The target is the plasmid stabilization protein ParE from Rhodobacterales.

Target sequence: MKPWRLTPRAQDSLIDIALWTLDTFGPVQAELYEEELVARCTAAAEGRASTQDCALLLDDGAATGLRFTRAGEHFAVFLETEAEVIFVDFLHARTDLPARIAALRALRG

Starting nanobody, numbered sequentially along the chain: EVQLVESGGGVVQPGGSLRLSCVASRITYNLLLVAWYRQTPGNQRDWLATITVNGRTKYADSVKGRFTVSRDNAKNTVYLQMNSLRPEDTALYYCRDFFIGYWGQGTLVTVSS

Modelled complex:
């Protein structure tokens, strides 16, 4: 089974999600939601999650090297190497996903 | 395995102060989002305060102005400074990183005259 890790951007996103959830729904919901997000990361790394190519989210369909899976109200965006799965961001499902994915692709170049 | 270990509890008089410590058992682990809780027998754990790796903080209304959370990244340690302590602050205090997910044994704070 592949290990997984978070980039600094993904860490910041999880922190922001936790703080927002804490403010909006309180600490119990914040803890439960963060546990769900971590469990989805594990499922994706172990090949137990449905994943899709981020190119499907771009208007021009250009290759990105990134995949995504649904994690609660977010999409967990990651790349996979032979050794590990690396999560690069968590994007709210209702955000401008094409713009956000294009920005993430640019940061990898 | 990574564990958070709480310490610094003790007996103090009302109006007194204590500083609790929360230390990761391995220095190489990055504590991203640490929260302090307390619990009295027969009750649910109450969230008190949270601090991020970048130093952002949030507090429950019940302790705002009296408790301060801080961190020392070089020591991989998070602190809870408790001032103006009251008998109702008597509890077992825990810290937890949201991403590690384990509860420690806690540290007991007793505030009594």
């Amino acid at each position: 089974m592949k290990p997984w890790r978070l980039t600094p951007r993904a860490q910041d996103s999880l922190i922001d999600i936790a703080l927002w959830t804490l403010d909006t729904f309180g600490p119990v919901q914040a803890e439960l939601y963060e546990e769900e997000l971590v469990a989805r990361c594990t499922a994706a790394a172990e090949g137990r999650a449905s994943t899709q190519d981020c190119a499907l989210l771009l208007d021009d369909g250009a290759a990105t090297g990134l995949r995504f899976t649904r994690a609660g109200e977010h999409f967990a965006v990651f790349l996979e190497t032979e050794a590990e799965v690396i999560f690069v961001d968590f994007l709210h499902a209702r955000t401008d996903l094409p713009a956000r994915i294009a920005a993430l692709r640019a940061l990898r170049g | 395995e990574v564990q958070l270990v709480e310490s610094g509890g003790g007996v103090v008089q009302p109006g007194g102060s204590l500083r609790l410590s929360c230390v990761a058992s391995r220095i190489t682990y990055n504590l991203l989002l640490v929260a302090w809780y307390r619990q009295t027998p027969g009750n649910q754990r109450d969230w008190l305060a949270t601090i991020t790796v970048n130093g952002r903080t949030k507090y429950a209304d019940s302790v705002k102005g009296r408790f301060t959370v801080s961190r020392d990244n070089a020591k991989n340690t998070v602190y809870l400074q408790m001032n103006s302590l009251r008998p109702e602050d008597t509890a077992l205090y825990y810290c937890r990183d949201f991403f590690i997910g384990y509860w420690g044994q806690g540290t007991l704070v007793t505030v009594s005259s």

Every structure and outcome here comes from computation, and no affinity has been measured.

What happens if the nanobody takes two larger side chains, threonine 50 to phenylalanine and phenylalanine 98 to tyrosine? Thr50, in CDR2, grazes the target's Leu22, while Phe98, in CDR3, rests on its Ala18, Ala30 and Glu31.

Result: Predicted binding is about the same, so the starting design remains the template. Phe50 covers target Ala18, Leu19 and Leu22, and Tyr98 lies against Glu31 and Glu34. Packing lost elsewhere may cancel the gain.

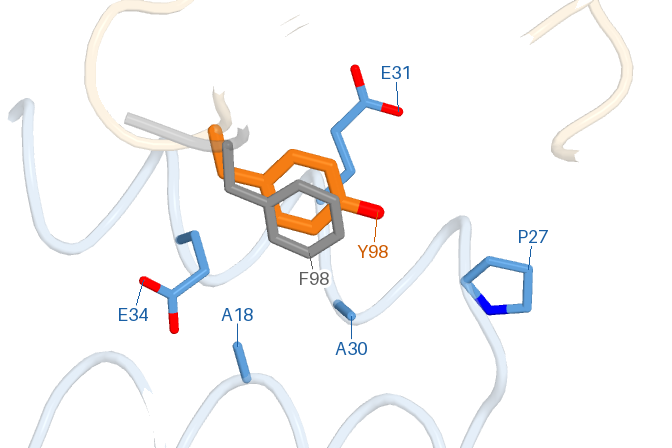
Phenylalanine 98 to tyrosine near target Ala18, Ala30, Glu31 and Glu34, with the old side chain gray, the new one orange and target residues blue. Only one of the repeated predictions is pictured each time, with dashes for its possible hydrogen bonds; only those that persist from model to model count as bonds in the text.

Suppose phenylalanine 98 to tyrosine comes instead with asparagine 54 to aspartate and lysine 58 to valine? In CDR2, Asn54 has no steady partner, while Lys58 lies along target Leu19 and Leu22 and forms a salt bridge with Asp23.

Result: Predicted affinity hardly moves, and the template stays. Asp54 finds no partner, and Val58 touches only target Leu22. Tyr98 keeps the old ring's contacts and adds Glu34, perhaps offsetting the lost salt bridge.

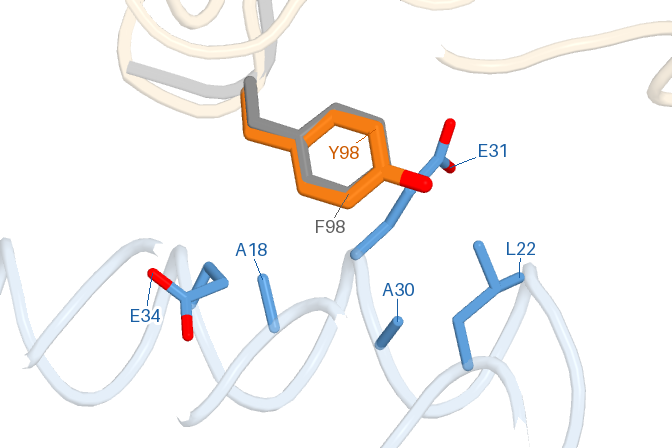
Phenylalanine 98 to tyrosine beside target Ala18, Leu22, Ala30, Glu31 and Glu34.

How does CDR2 take threonine 52 to leucine with valine 53 to threonine? Thr52 sits against target Ile15 and Leu19, and Val53 brushes Ile15.

Result: The pair is expected to hurt badly. No reliable complex is modelled, so contacts cannot explain it. Leucine may be too bulky against the target helix, or the more polar Thr53 may unsettle the loop.

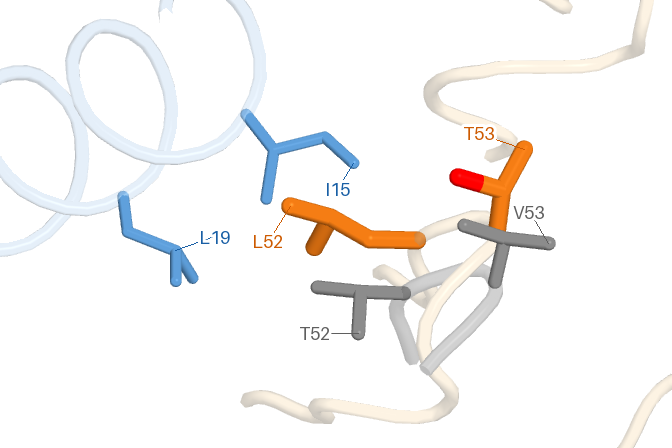
Threonine 52 to leucine and valine 53 to threonine, with target Ile15 and Leu19.

What about asparagine 30 to glutamine and phenylalanine 99 to glutamate? Asn30, in CDR1, just reaches target Gln11, while Phe99, in CDR3, contacts Leu14, Glu34 and Val38.

Result: This mutant is strongly disfavored by the calculation, which finds no convincing way to place it. A carboxylate among hydrophobic residues and beside target Glu34 is the likelier culprit, though neither substitution is tested alone.

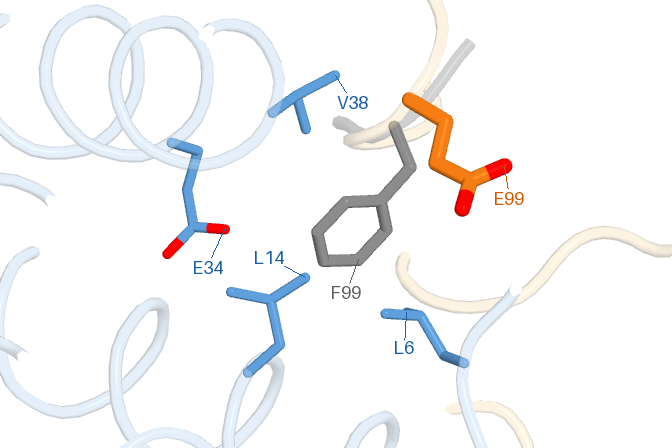
Phenylalanine 99 to glutamate near target Leu6, Leu14, Glu34 and Val38.

What follows from arginine 56 to tyrosine and arginine 96 to serine? Arg56, in CDR2, forms a salt bridge with target Asp16, as Arg96, in CDR3, does with Glu35.

Result: Predicted binding is much weaker, with no dependable bound structure. Removing both positive charges probably spoils the match to this acidic surface, but their separate shares are unknown.

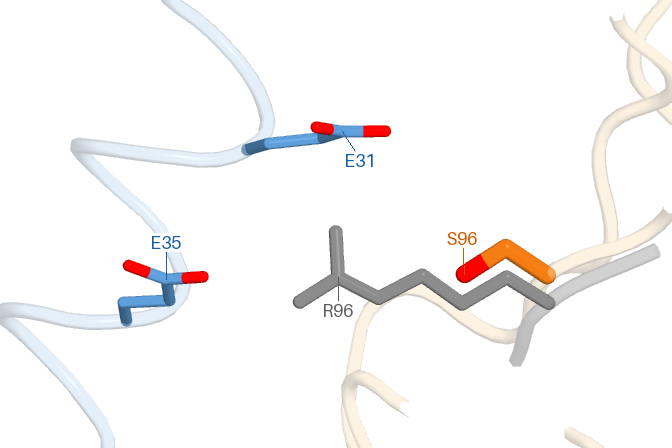
Arginine 96 to serine beside target Glu31 and Glu35.

How would threonine 52 to tyrosine fare with lysine 58 to leucine? The old residues share target Leu19, with Thr52 also touching Ile15, and Lys58 reaching Leu22 and Asp23.

Result: Predicted affinity decreases sharply, and the mutant's placement is uncertain. Since valine was tolerated at 58, suspicion falls on position 52, where both larger residues have now accompanied a large loss.

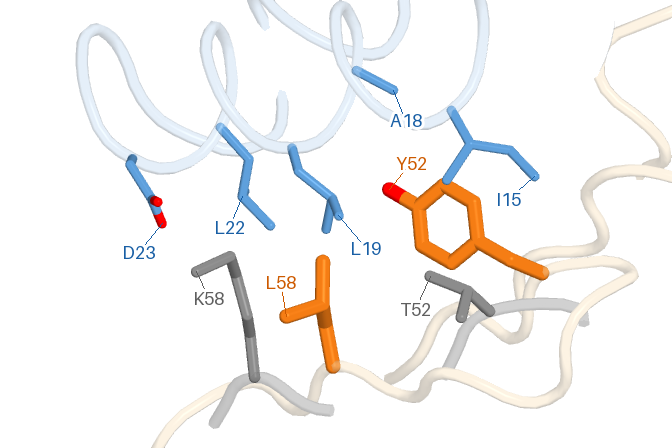
Threonine 52 to tyrosine and lysine 58 to leucine, with target Ile15, Ala18, Leu19, Leu22 and Asp23.

What do leucine 32 to glutamate and lysine 58 to arginine do? Leu32, in CDR1, leans on target Gln11, and Lys58 pairs with Asp23.

Result: The combination is computed to be unfavorable, and the template stands. Glu32 still touches target Gln11, and Arg58 keeps the salt bridge, but the nanobody's Phe98 and Phe99 lose their packing on Glu31 and Glu34. Extra negative charge may be unwelcome near an acidic helix.

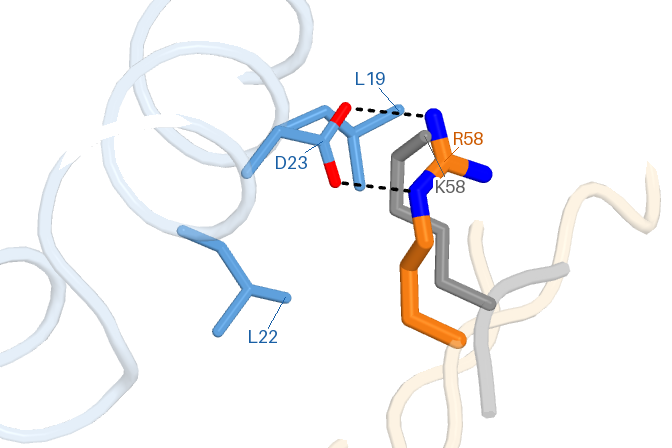
Lysine 58 to arginine against target Leu19, Leu22 and Asp23.

And if lysine 58 to arginine is paired with asparagine 30 to proline? Lys58 stretches across target Leu19 and Leu22 to Asp23, while Asn30 only skims Gln11.

Result: Predicted affinity increases greatly, and this mutant becomes the template. Arg58 preserves the lysine's contacts, and the nanobody's Arg56 gains packing on target Leu19. Pro30 has no steady contact but may stiffen CDR1. The contrast with the preceding mutant suggests that Pro30 helps, Glu32 hurts, or both.

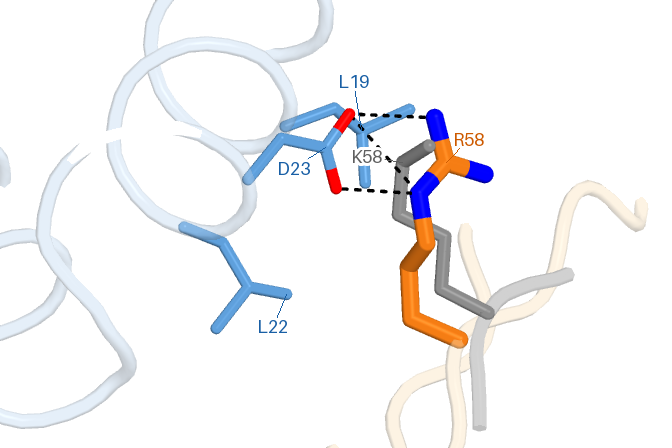
Lysine 58 to arginine, with target Leu19, Leu22 and Asp23.

What comes of arginine 58 to lysine, phenylalanine 98 to leucine and isoleucine 100 to arginine? Arg58 spans target Leu19, Leu22 and Asp23, Phe98 now rests on Glu31 and Glu34, and Ile100, in CDR3, has no lasting contact.

Result: Together they are expected to hurt greatly. Lys58 retains the salt bridge and Arg100 finds no partner, while Leu98 scarcely reaches the target's glutamates. Losing the broad aromatic ring may account for much of the decline.

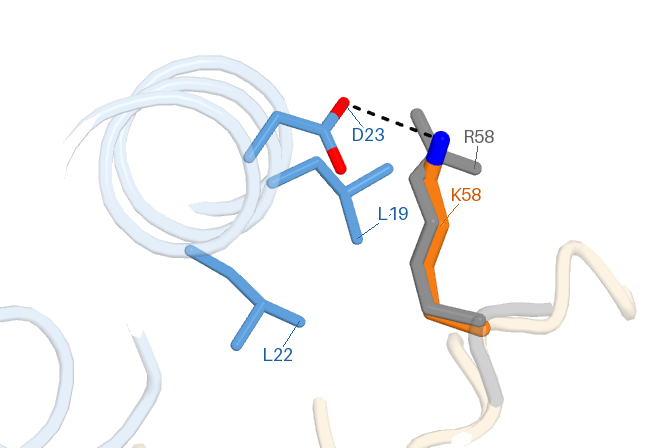
Arginine 58 to lysine beside target Leu19, Leu22 and Asp23.

Where do arginine 58 to glycine and phenylalanine 99 to asparagine lead? Arg58 pairs with target Asp23, and Phe99 covers Leu14, Glu34 and Val38.

Result: The calculation heavily disfavors this mutant and yields no trustworthy complex. Glycine has no side chain to pack with, and asparagine is small and polar, so both sites probably suffer.

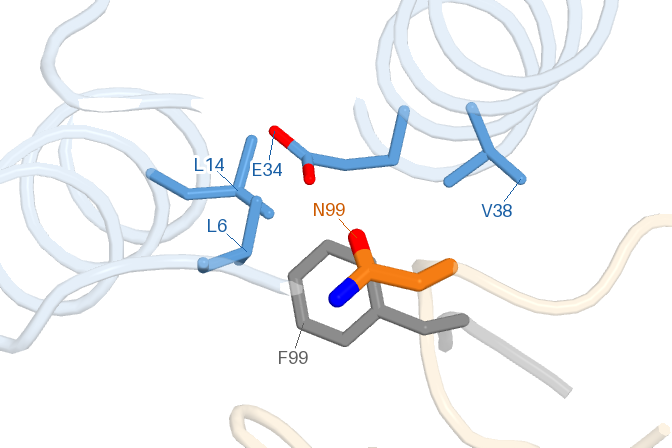
Phenylalanine 99 to asparagine near target Leu6, Leu14, Glu34 and Val38.

How about leucine 33 to valine with phenylalanine 99 to isoleucine? Leu33, in CDR1, lightly touches target Ile15 and Ala18 in this template, and Phe99 contacts Leu14, Glu34 and Val38.

Result: Predicted binding is stronger, giving a new template. Val33 settles onto target Ile15 and Ala18, and Ile99 meets Trp4. The nanobody's Tyr29 now hydrogen-bonds to the Trp4 backbone and lies against Arg5. Smaller hydrophobic side chains may let the loops sit closer.

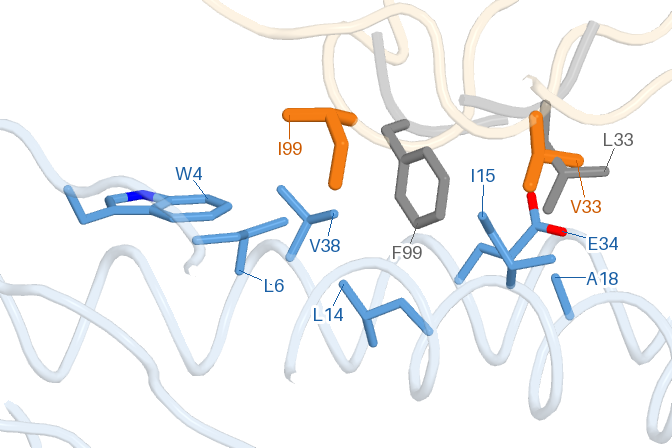
Phenylalanine 99 to isoleucine and leucine 33 to valine, with target Trp4, Leu14, Ile15, Ala18, Glu34 and Val38.

What is the effect of asparagine 54 to tyrosine, arginine 56 to glutamate and isoleucine 100 to arginine? Asn54 grazes target Ile15, Arg56 pairs with Asp16 and touches Leu19, and Ile100 has no steady partner.

Result: Predicted affinity is essentially unchanged, and the template is kept. Tyr54 hydrogen-bonds to target Asp12 and packs against it and Ile15. Glu56 keeps Leu19 but loses the salt bridge, plausibly cancelling that gain, and Arg100 stays unengaged.

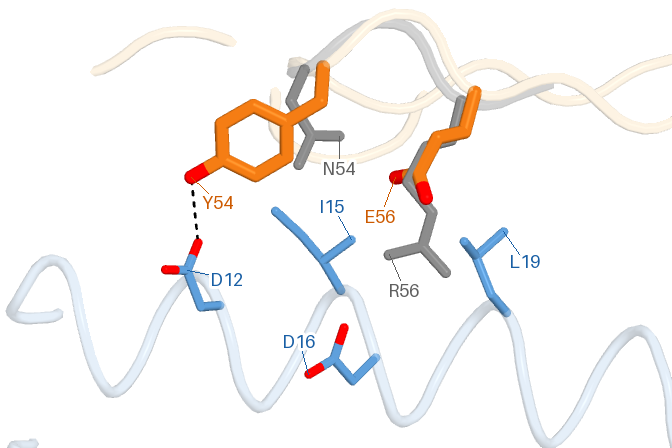
Arginine 56 to glutamate and asparagine 54 to tyrosine, with target Asp12, Ile15, Asp16 and Leu19.

What if asparagine 54 to tyrosine and isoleucine 100 to arginine come with valine 34 to methionine instead? Val34, in CDR1, and Ile100 lack steady target contacts, and Asn54 only brushes Ile15.

Result: These substitutions are computed to be favorable, and all pass into the template. Tyr54 again engages target Asp12 and Ile15, and Arg100 now lies on Trp4. Keeping the nanobody's Arg56 may let these gains count, although Met34, still without a target contact, could help indirectly.

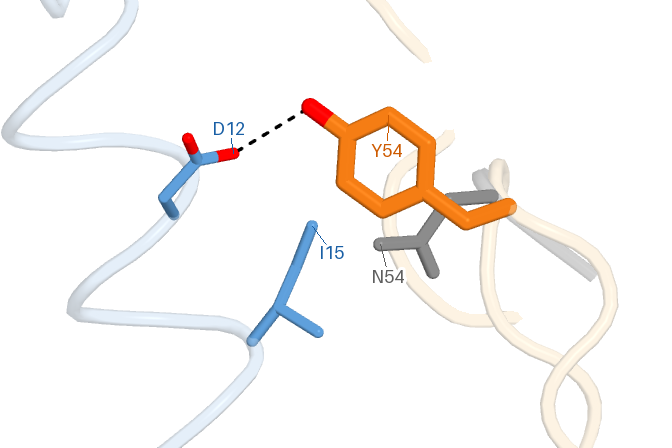
Asparagine 54 to tyrosine beside target Asp12 and Ile15.

How do tyrosine 29 to phenylalanine, arginine 58 to lysine and isoleucine 99 to phenylalanine combine? Tyr29, in CDR1, bonds to the target's Trp4 backbone, Arg58 pairs with Asp23, and Ile99 now touches Leu14 and Glu34.

Result: Predicted binding is far weaker. Phe29 packs on target Trp4 and Leu6 without the hydrogen bond, Lys58 keeps the arginine's contacts, and Phe99 adds Ala18. Elsewhere, the nanobody's Arg56 loses its salt bridge, Tyr54 its packing on Asp12, and Arg100 its hold on Trp4, suggesting that the whole binder shifts.

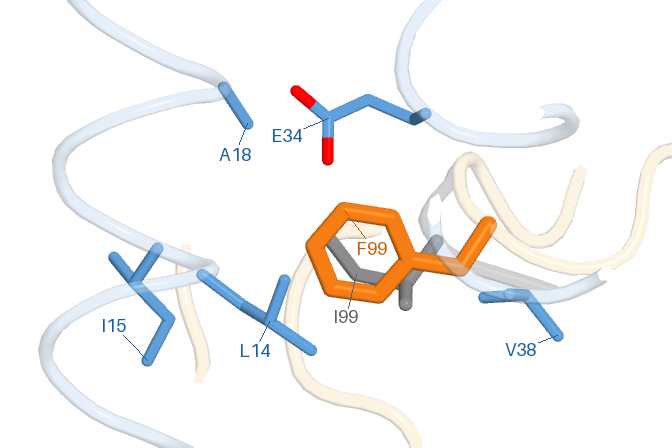
Isoleucine 99 to phenylalanine among target Leu14, Ile15, Ala18, Glu34 and Val38.

What does tyrosine 29 to phenylalanine do alongside phenylalanine 98 to tyrosine and arginine 100 to phenylalanine? Tyr29 contacts target Trp4 and Arg5, Phe98 covers Ala18, Ala30, Glu31 and Glu34, and Arg100 rests on Trp4.

Result: The calculation shows no clear preference, so the template stays. Phe29 touches target Trp4, Tyr98 keeps Ala18 and Glu31, and Phe100 reaches Trp4 and Val38. Hydrophobic packing may compensate for the missing hydrogen bond, which appears dispensable here.

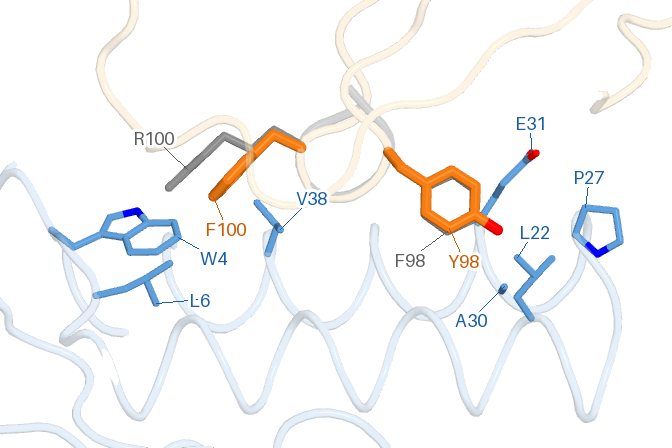
Phenylalanine 98 to tyrosine and arginine 100 to phenylalanine, with target Trp4, Ala30, Glu31 and Val38.

What happens with arginine 58 to serine and isoleucine 99 to arginine? Arg58 lies over target Leu19, Leu22 and Asp23, and Ile99 against Leu14 and Glu34.

Result: Predicted affinity decreases steeply. Ser58 hardly reaches target Leu22 and makes no salt bridge, while Arg99 touches Glu34 and Val38 but leaves Leu14. Lost hydrophobic packing at both sites is a likely cause.

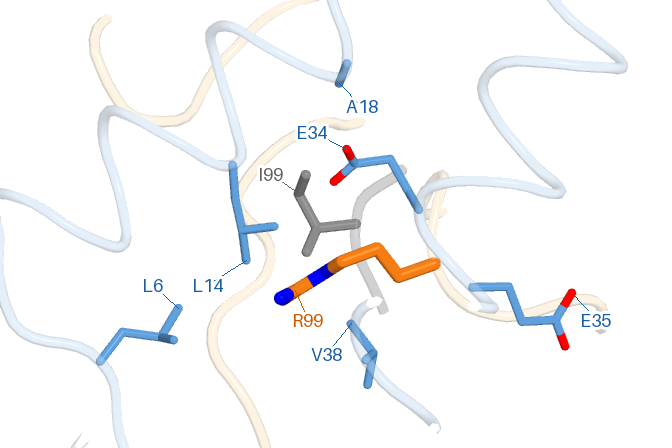
Isoleucine 99 to arginine near target Leu14, Ala18, Glu34, Glu35 and Val38.

The best design overall carries Pro30, Val33, Met34, Tyr54, Arg58, Ile99 and Arg100. Its interface is modelled with confidence, and its predicted binding is much stronger than at the start.

Final sequence: EVQLVESGGGVVQPGGSLRLSCVASRITYPLLVMAWYRQTPGNQRDWLATITVYGRTRYADSVKGRFTVSRDNAKNTVYLQMNSLRPEDTALYYCRDFIRGYWGQGTLVTVSS

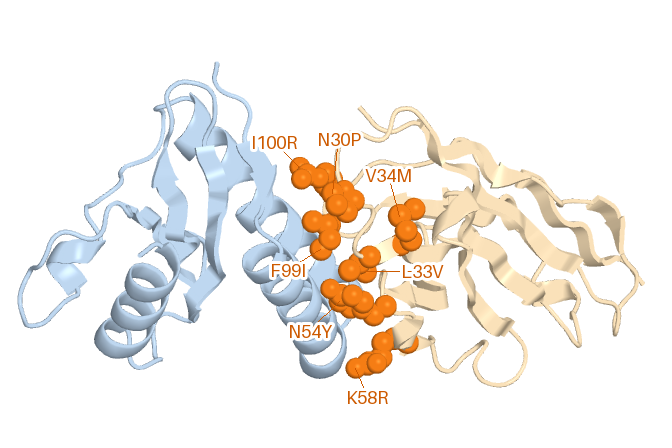
The final complex, with the target pale blue, the nanobody pale orange and the side chains that differ from the start as orange spheres.

The predictions favor a binder that covers the target's hydrophobic helical face and complements the acids around it. Compact Val33 and Thr52 suit target Ile15, and framework Trp47 covers Leu22 and Pro27. The nanobody's Arg56, Arg58 and Arg96 pair with target Asp16, Asp23 and Glu31, while its Tyr54 and Tyr37 hydrogen-bond to Asp12 and Glu31. In CDR3, the preference is for an aromatic ring at 98 and a hydrophobic residue at 99, against target Leu14. Binder positions 29 and 100 reach the target's Trp4 and tolerate some variety, and proline at 30 accompanies the largest predicted gain.

Since the substitutions come in groups, the cautions are inferences. The predictions argue against bulk at binder position 52, polar or charged residues at 99, leucine at 98, glutamate at 32, very small residues at 58, and removing Arg56 and Arg96 together.